The target is an HNH endonuclease from Bacillaceae: MKNRYEVIGETTVIFIKRRNGDVFNTFIDTADLEKVKAFPGSWYVNHHKKSGAYYVMANMETEGGKKTLVGLHRFIMNPPDDKVVDHYDRNTLNNKRKNLRIVTAAQNNQNTSLQKNNKTGARGVYWCTHRNKYRAYVKHKGKYHYFGYYLTVEDAAVAAENGRKKLLPYAN

The starting binder is a nanobody, numbered sequentially along its chain: QVQLVESGGGLVQAGGSLRLSCAASGFTFRIQLVAWYRQAPGKEREWVAAILIEAGATKYADSVKGRFTISRDNAKNTVYLQMNSLKPEDTAVYYCYVANSRGYWGQGTQVTVSA

Predicted structure:
């Protein structure tokens, strides 16, 4: 693996630079870093037009010069051939094992876009697919108030907490 | 119990050949990737070659392209590294790395290339 990365405790950030200068961040468990580093090549993002999501992929050439595509989520989870790997919070750049599940093709094909559950585990934070970022919000008196977009759940959670302090009658 | 058995190391003259083997047993999940690494004294461990087991896709470090060939025998759960046109700079301990859902290292086999 030739990508730059940064170890932050139990989470490792892998930086993916596109030719146009755009930088995407993907997250893995630090316990998986050695396995991911052993892969012969660099990881890139592939845009899935229908969902608008970016998937982390790599190429590997065969003896005949043909390329084999490897998804980072599939490489980490090593599923049976007839199973798919799904992203629980719908952030396809979050490749930590707690966000990955092995499911059938039928389970994967169900329309998950109809409900945006708070699957991030953080109060006032959801994944915004078209921005490829977490969004902070506060629901107060039946209205939604938004406090920006963030690369990490933790940063978005801090923003949501600060937003609650501004809108609550007992701020302090 | 997971076991990796490396073999085929030894002493060889420059220009000679060796074939390393990595035999894997005790895995409950399919093996995805086998890589060879090497470590010379006082140097960091470096990646040499890898194979994706199911697809047969291979890749090599620039320093060994055209001289080394990685191959597999899936019936034996064994990966080979054929090393031809050996140079003194190829002297190192060679390690097999095997990935399924986890990563596993062999104990290493010494390769020594005399001038």
């Amino acid at each position: 693996m030739k990508n730059r990365y940064e170890v932050i405790g139990e989470t490792t950030v892998i930086f993916i630079k596109r030719r146009n200068g755009d930088v995407f961040n993907t997250f893995i468990d630090t316990a998986d870093l050695e396995k991911v580093k052993a892969f012969p090549g660099s990881w890139y993002v592939n845009h899935h037009k229908k969902s608008g999501a970016y998937y982390v992929m790599a190429n590997m050439e065969t003896e005949g010069g043909k390329k084999t595509l490897v998804g980072l989520h599939r490489f980490i989870m090593n599923p049976p051939d007839d199973k798919v790997v799904d992203h629980y919070d719908r952030n396809t750049l979050n490749n930590k094992r707690k966000n990955l599940r092995i499911v059938t093709a039928a389970q994967n094909n169900q329309n998950t876009s109809l409900q945006k559950n708070n699957k991030t585990g953080a109060r006032g934070v959801y994944w915004c697919t078209h921005r490829n970022k977490y969004r902070a919000y506060v629901k107060h008196k039946g209205k939604y108030h938004y406090f920006g977009y963030y690369l990490t759940v933790e940063d978005a959670a801090v923003a949501a907490e600060n937003g609650r302090k501004k809108l609550l009658p007992y701020a302090n | 119990q997971v076991q990796l058995v490396e073999s085929g190391g030894g002493l060889v003259q420059a220009g000679g050949s060796l074939r390393l083997s990595c035999a894997a047993s005790g895995f409950t999940f399919r093996i995805q990737l086998v890589a060879w690494y090497r470590q010379a004294p006082g140097k960091e461990r470096e990646w040499v070659a890898a194979i994706l087991i199911e697809a047969g896709a291979t890749k090599y470090a620039d320093s060994v392209k055209g001289r080394f060939t990685i191959s597999r025998d899936n019936a034996k759960n064994t990966v080979y590294l054929q090393m031809n046109s050996l140079k003194p700079e190829d002297t190192a301990v060679y390690y097999c790395y095997v990935a399924n859902s986890r990563g596993y290292w062999g104990q290493g086999t010494q390769v020594t290339v005399s001038a």

Every structure here is computed rather than measured, and each reported effect rests on a prediction of the interface.

Are A55S and A57W, both in CDR2, predicted to make the binder bind better? Yes, predicted binding rises sharply, and this variant becomes the baseline. Ala57 touched the target's Met60 and Thr62, whereas the broad ring of Trp57 covers Phe39, Pro40, Asn59, Met60 and Glu61. Position 55 goes from grazing the target to a backbone hydrogen bond with its Glu63. Burying more nonpolar surface plausibly helps, though neither swap is tested alone.

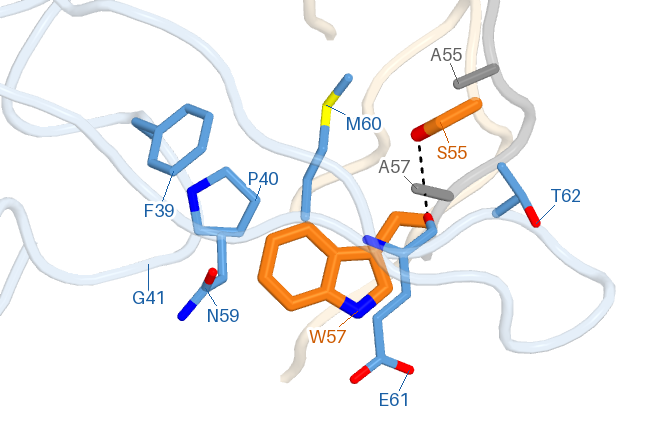
A57W and A55S near the target's Phe39, Pro40 and Met60, with old side chains gray, new ones orange and target residues blue. Dashes in these pictures mark polar contacts in a single prediction; only those that persist from model to model count as bonds in the text.

Do L33W in CDR1 and S101T in CDR3 weaken or strengthen the predicted association? They weaken it greatly. Leu33 rested against the target's Ala38, and the backbone of Ser101 bonded to its Arg97. The variant cannot be placed reliably, so crowding by tryptophan is only a guess.

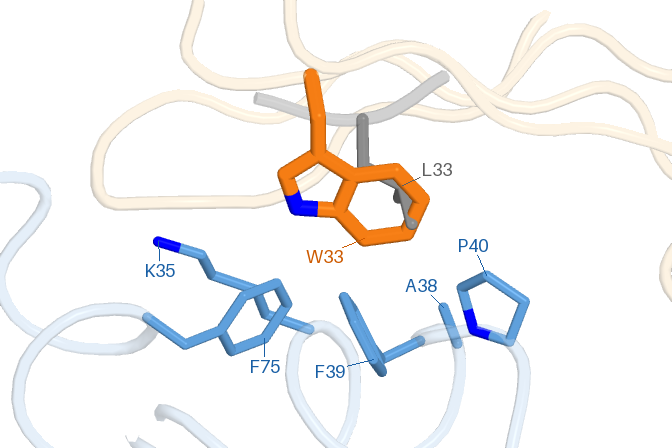
L33W beside the target's Ala38, Phe39 and Phe75.

What is the impact of F29M in CDR1, with G56Y and W57Y in CDR2, on predicted binding strength? It decreases. Met29 brushes the target's Asn78 and Tyr56 leans on its Glu63, but Tyr57 misses the target's Phe39 and Asn59, which tryptophan reached. That lost coverage may outweigh the additions.

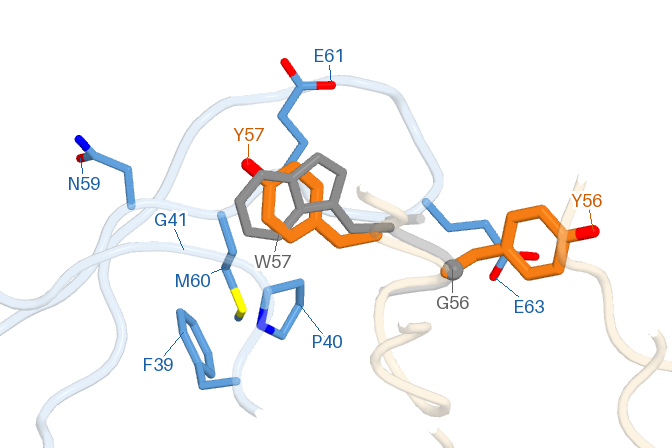
W57Y and G56Y near the target's Phe39, Pro40, Met60 and Glu63.

Does combining L52N in CDR2 with Y97F and N100K in CDR3 improve predicted binding? No, the variant is expected to bind worse. Polar Asn52 keeps the target's Met60 but gives up its Phe39 and Pro40. Phe97 lacks the hydroxyl that bonded to the backbone of the target's Lys35. Lys100 adds a backbone bond to the target's Asn78, but this and other new contacts apparently fail to compensate.

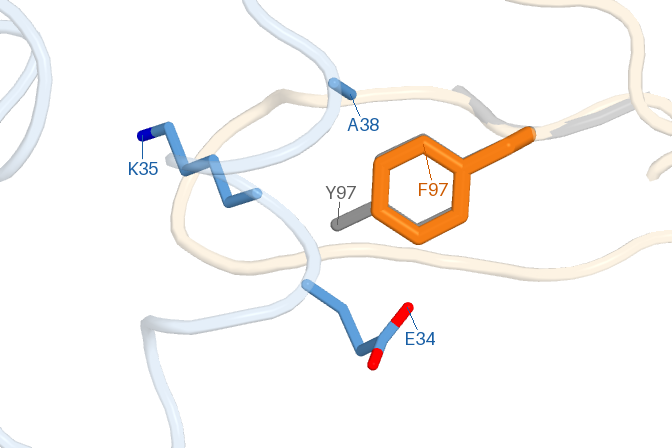
Y97F against the target's Glu34, Lys35 and Ala38.

Is the modelled association weaker or stronger with F29T and R30P in CDR1, plus W57A? Much weaker, and no dependable binding arrangement emerges. Phe29 had no steady contact, but Arg30 hydrogen-bonded to the target's Asn78 and Pro79 and formed a salt bridge with its Asp81. Removing both that side chain and the Trp57 ring probably strips away two anchors.

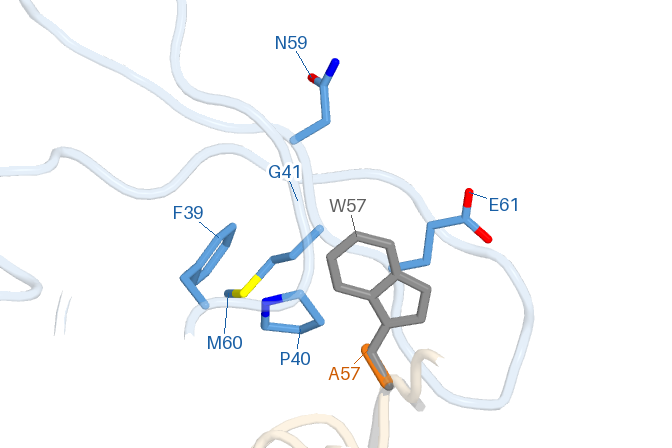
W57A near the target's Phe39, Pro40 and Met60, with the variant laid onto the baseline's pose.

How do R30P and S101T affect predicted binding strength? It falls steeply, again without a trustworthy placement. Trp57 is present this time and does not rescue the variant. Proline has neither arginine's charge nor its hydrogen bond donors, making it a reasonable suspect, although Thr101 cannot be excluded here.

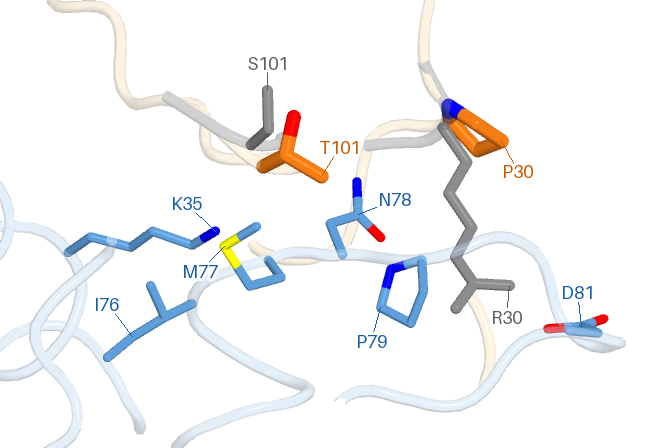
S101T and R30P near the target's Lys35, Asn78 and Asp81, with the variant laid onto the baseline's pose.

Is R102Y, in CDR3, expected to improve binding? No, predicted binding stays about the same, and the swap is not kept. Arg102 had no consistent partner and tyrosine only skims the target's Arg97, suggesting a peripheral position.

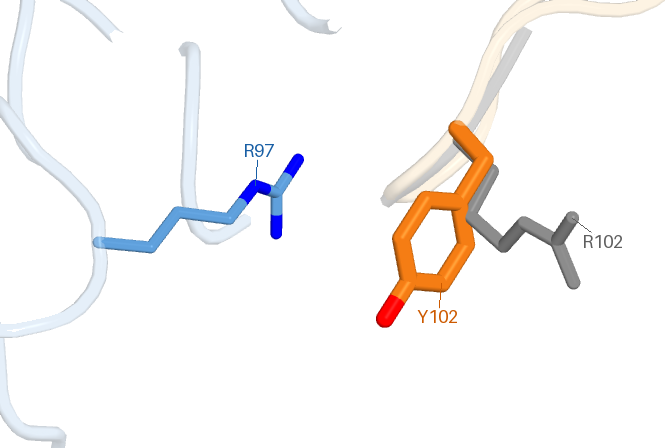
R102Y beside the target's Arg97.

Does F29T alone weaken or strengthen the computed association? It strengthens it, and this variant becomes the baseline. Thr29 makes only glancing contact with the target's Asn78, while the binder's Arg72 loses a salt bridge to the target's Glu63. These contacts do not explain the gain. Perhaps the smaller residue lets CDR1 settle more favorably.

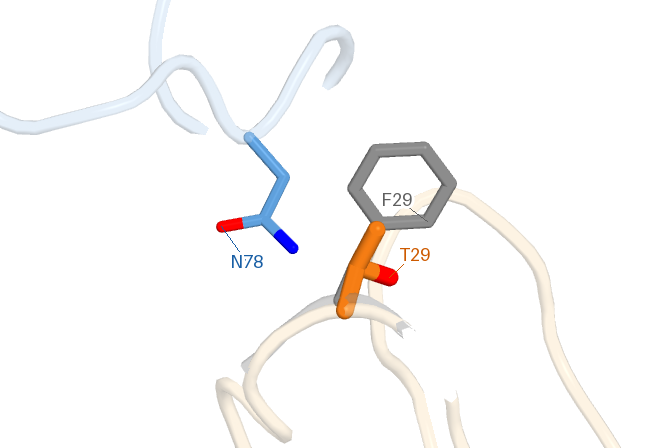
F29T beside the target's Asn78.

What do L52I and K59R in CDR2, together with S101T, do to predicted binding strength? It increases, and all three join the baseline. Ile52 stays against the target's Phe39 and Pro40 but leaves its Met60. Arg59 keeps lysine's contact with Pro40 and adds a hydrogen bond to that residue's backbone. Thr101 preserves the backbone bond to the target's Arg97. No swap can claim the gain alone, but threonine's tolerance here points toward Trp33 and Pro30 as the earlier problems.

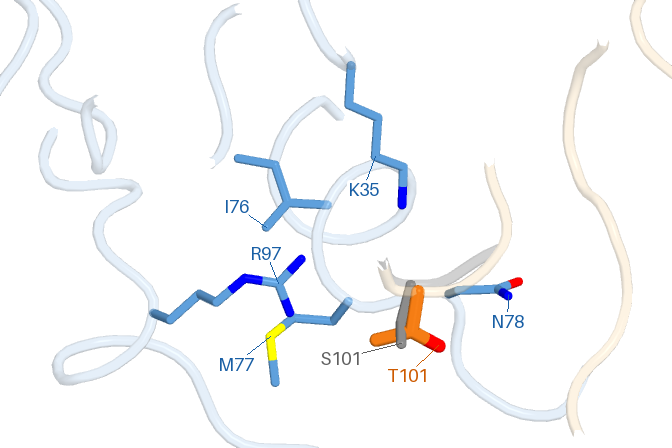
S101T near the target's Lys35, Asn78 and Arg97.

Does R30Y give better predicted binding? No, it gives worse. The backbone bond to the target's Asn78 survives, but the side-chain bonds to its Asn78 and Pro79 disappear, along with the salt bridge to Asp81. This acidic loop appears to favor a long, positively charged donor.

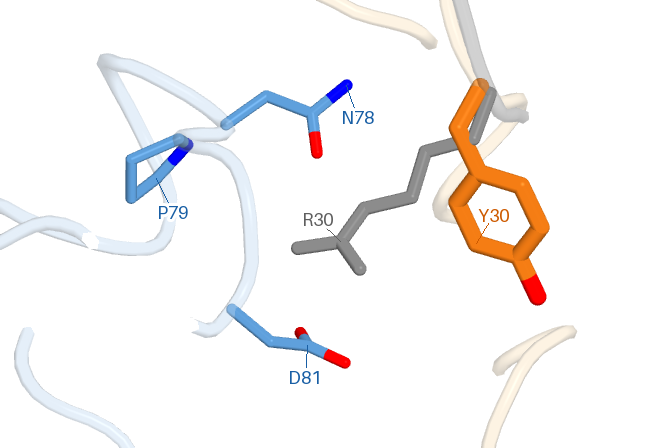
R30Y near the target's Asn78, Pro79 and Asp81.

Does A99F, in CDR3, loosen or tighten the modelled association? It loosens it considerably. Phenylalanine touches the target's Lys35 just as alanine did, but the binder's Trp47 and Ala50 lose their hold on the target's Pro40, and Trp47 loses its bond to the Ala38 backbone. The ring probably wedges the binder out of position.

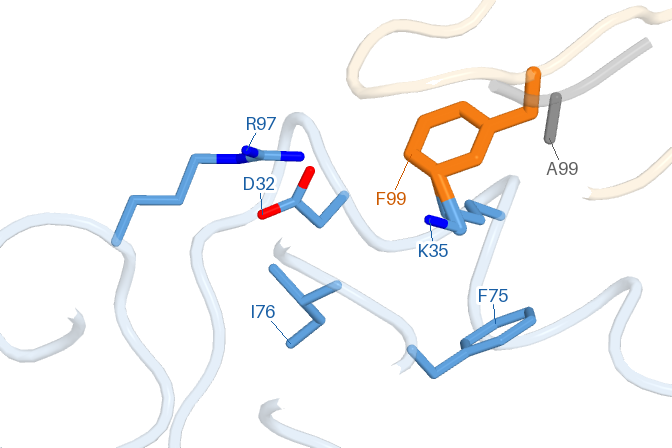
A99F among the target's Lys35, Phe75 and Ile76.

What is the effect of Y97W on predicted binding strength? It drops a long way. Tryptophan still lies along the target's helix at Glu34, Lys35 and Ala38, but lacks tyrosine's bond to the Lys35 backbone. Despite new contacts elsewhere, the binder's Trp47 again parts from the target's Ala38 and Pro40. Tyrosine's size and hydroxyl both seem to suit this spot.

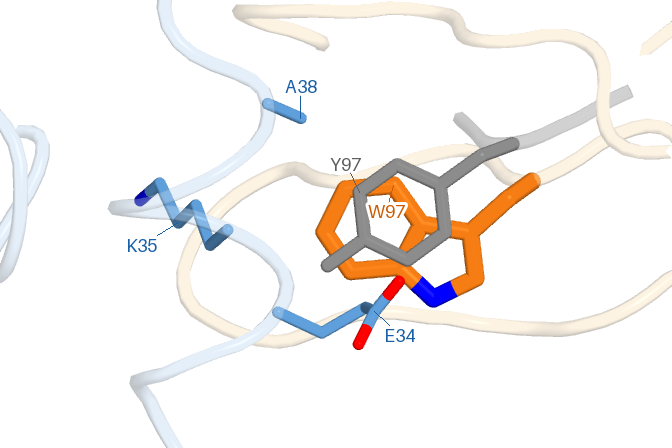
Y97W against the target's Glu34, Lys35 and Ala38.

Are Q32K in CDR1 and G56D in CDR2 predicted to help binding? No, predicted binding is far worse. Gln32 hydrogen-bonded to the target's Lys35, Asn78 and Phe75 backbone, whereas lysine merely rests against Phe75. The binder's Arg30 also loses hydrogen bonds. Asp56, like glycine, finds no steady partner. The likelier cause is replacing an amide, which both donates and accepts hydrogen bonds, with a positive charge near the target's Lys35.

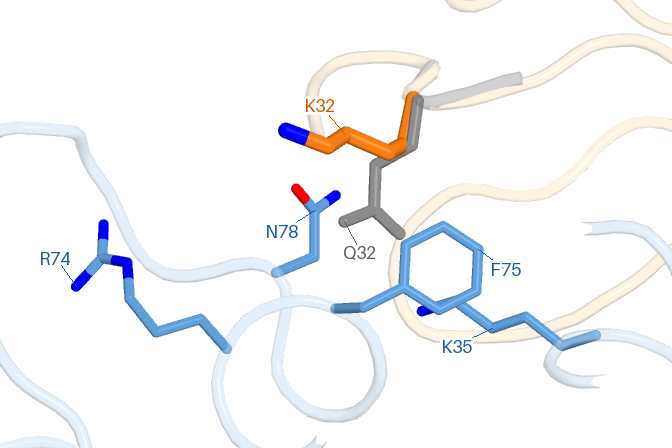
Q32K among the target's Lys35, Arg74, Phe75 and Asn78.

Do T29S, R30L and A99V weaken or strengthen the expected association? They weaken it greatly. Ser29 brushes the target's Asn78 as threonine did, and Val99 still meets its Lys35. Leu30 retains only the backbone bond to Asn78, and the binder's Trp57 slips off the target's Phe39. Losing arginine probably hurts, and extra bulk at position 99 may add to the cost.

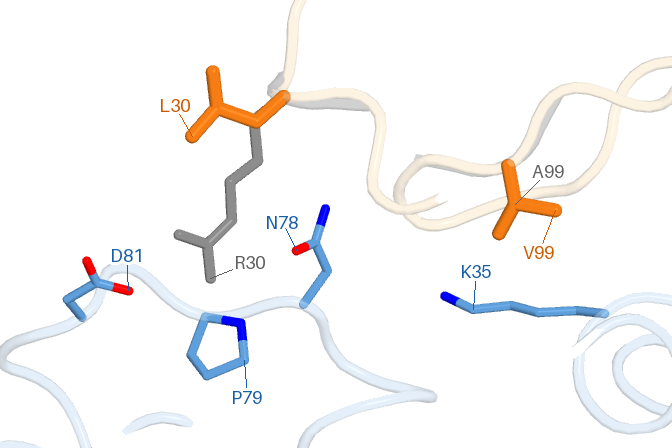
R30L and A99V near the target's Lys35, Asn78, Pro79 and Asp81.

How does the reversal R59K affect predicted binding strength? It is essentially unaffected, and the baseline keeps arginine. Lysine still touches the target's Pro40 but makes no bond to its backbone. That bond therefore seems dispensable, and the earlier gain more likely involved Ile52, Thr101 or both.

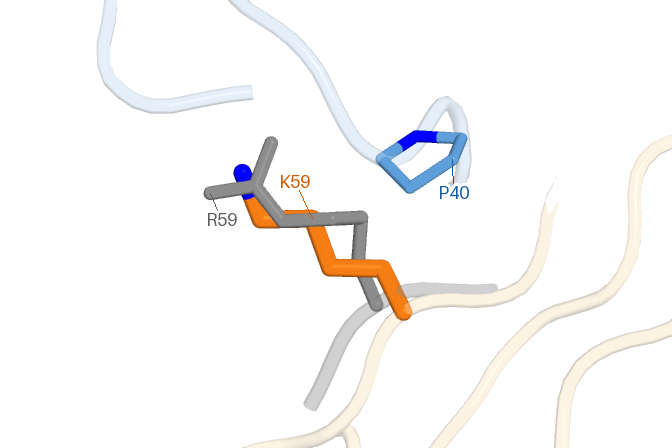
R59K beside the target's Pro40.

Does the variant with R30P, W57S and R59K bind better in the prediction? No, it is predicted to bind far worse, and it docks differently. Pro30 meets the target's Trp127 and Tyr134, Ser57 bonds to its Glu10, and Lys59 pairs with its Glu6. With Arg30 and Trp57 gone, the original site probably has too little to hold, and the new contacts are no sign of a better site.

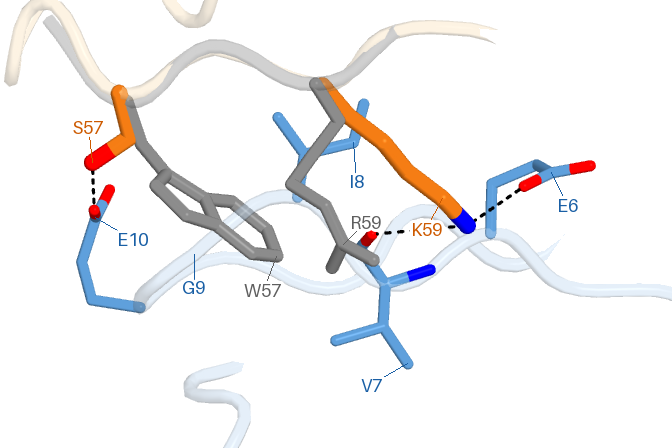
W57S and R59K near the target's Glu6, Ile8 and Glu10, with the baseline binder laid onto the new pose.

Does T101P weaken or strengthen the computed association? It weakens it severely. Pro101 keeps the backbone bond to the target's Arg97 and adds one to its Lys35. However, the binder's Gln32 loses its bond to the target's Asn78 and its packing against Phe75, while Trp47 loses its bond to Ala38. Proline's rigidity may reshape CDR3 and disturb these other contacts.

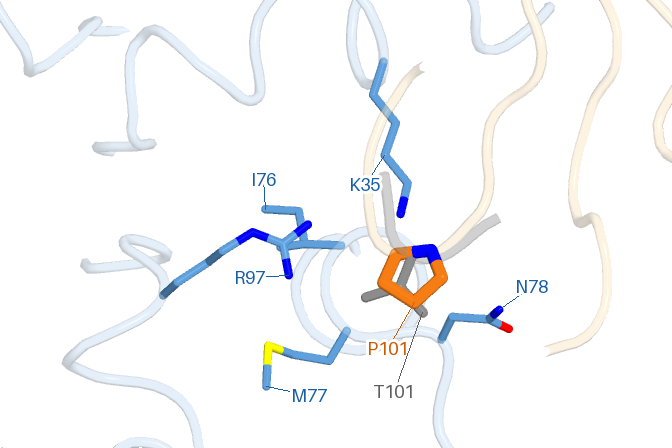
T101P near the target's Lys35, Asn78 and Arg97.

What impact do G56N and W57H have on predicted binding strength? It barely changes, so the baseline stands. Asn56 lightly touches the target's Glu61 and Glu63. His57 loses the target's Phe39 but stays against its Pro40 and Met60, and hydrogen-bonds to the backbones of Pro40 and Glu61. Those bonds may make up for the smaller ring.

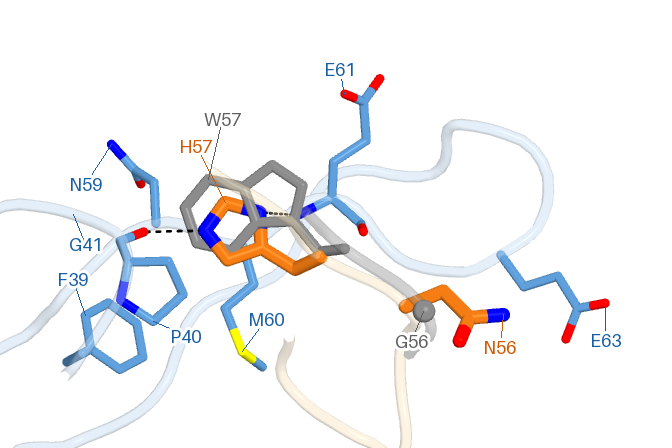
W57H and G56N near the target's Pro40, Met60, Glu61 and Glu63.

The best design overall carries F29T, L52I, A55S, A57W, K59R and S101T, and is predicted to bind far better than the start, with a confidently modelled interface: QVQLVESGGGLVQAGGSLRLSCAASGFTTRIQLVAWYRQAPGKEREWVAAIIIESGWTRYADSVKGRFTISRDNAKNTVYLQMNSLKPEDTAVYYCYVANTRGYWGQGTQVTVSA

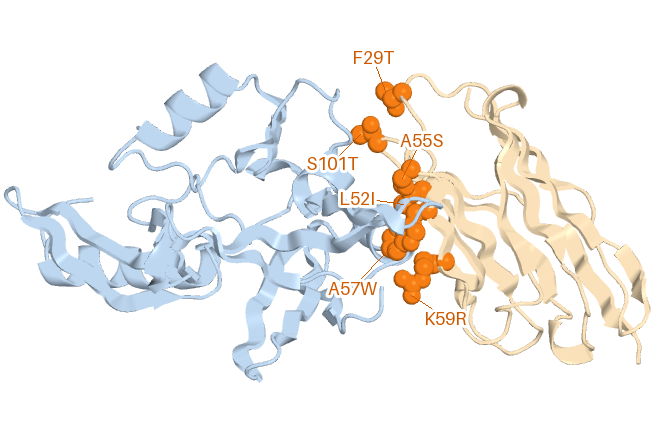
The whole final complex, with the target pale blue, the binder pale orange and side chains that differ from the start shown as orange spheres.

The predictions favor a binder that grips three parts of this target. Around the target's Asn78 and Asp81, they favor Arg30 for charge and hydrogen bonds, with Gln32 linking Asn78 to Lys35 and Phe75. Over the target's Phe39, Pro40 and Met60, they favor nonpolar Ile52 and a ring at position 57, either tryptophan or, alongside Asn56, a hydrogen-bonding histidine. Along the target's helix from Glu34 to Ala38, they favor Tyr97, a small Ala99 and an undisturbed framework Trp47.

Threonine is preferred over phenylalanine at binder position 29, while positions 59 and 102 tolerate the alternatives tried. The predictions argue against replacing Arg30, enlarging positions 97 or 99, and placing proline at 101. Less directly, since these swaps come with others, they also discourage tryptophan at 33, lysine at 32, asparagine at 52 and small side chains at 57.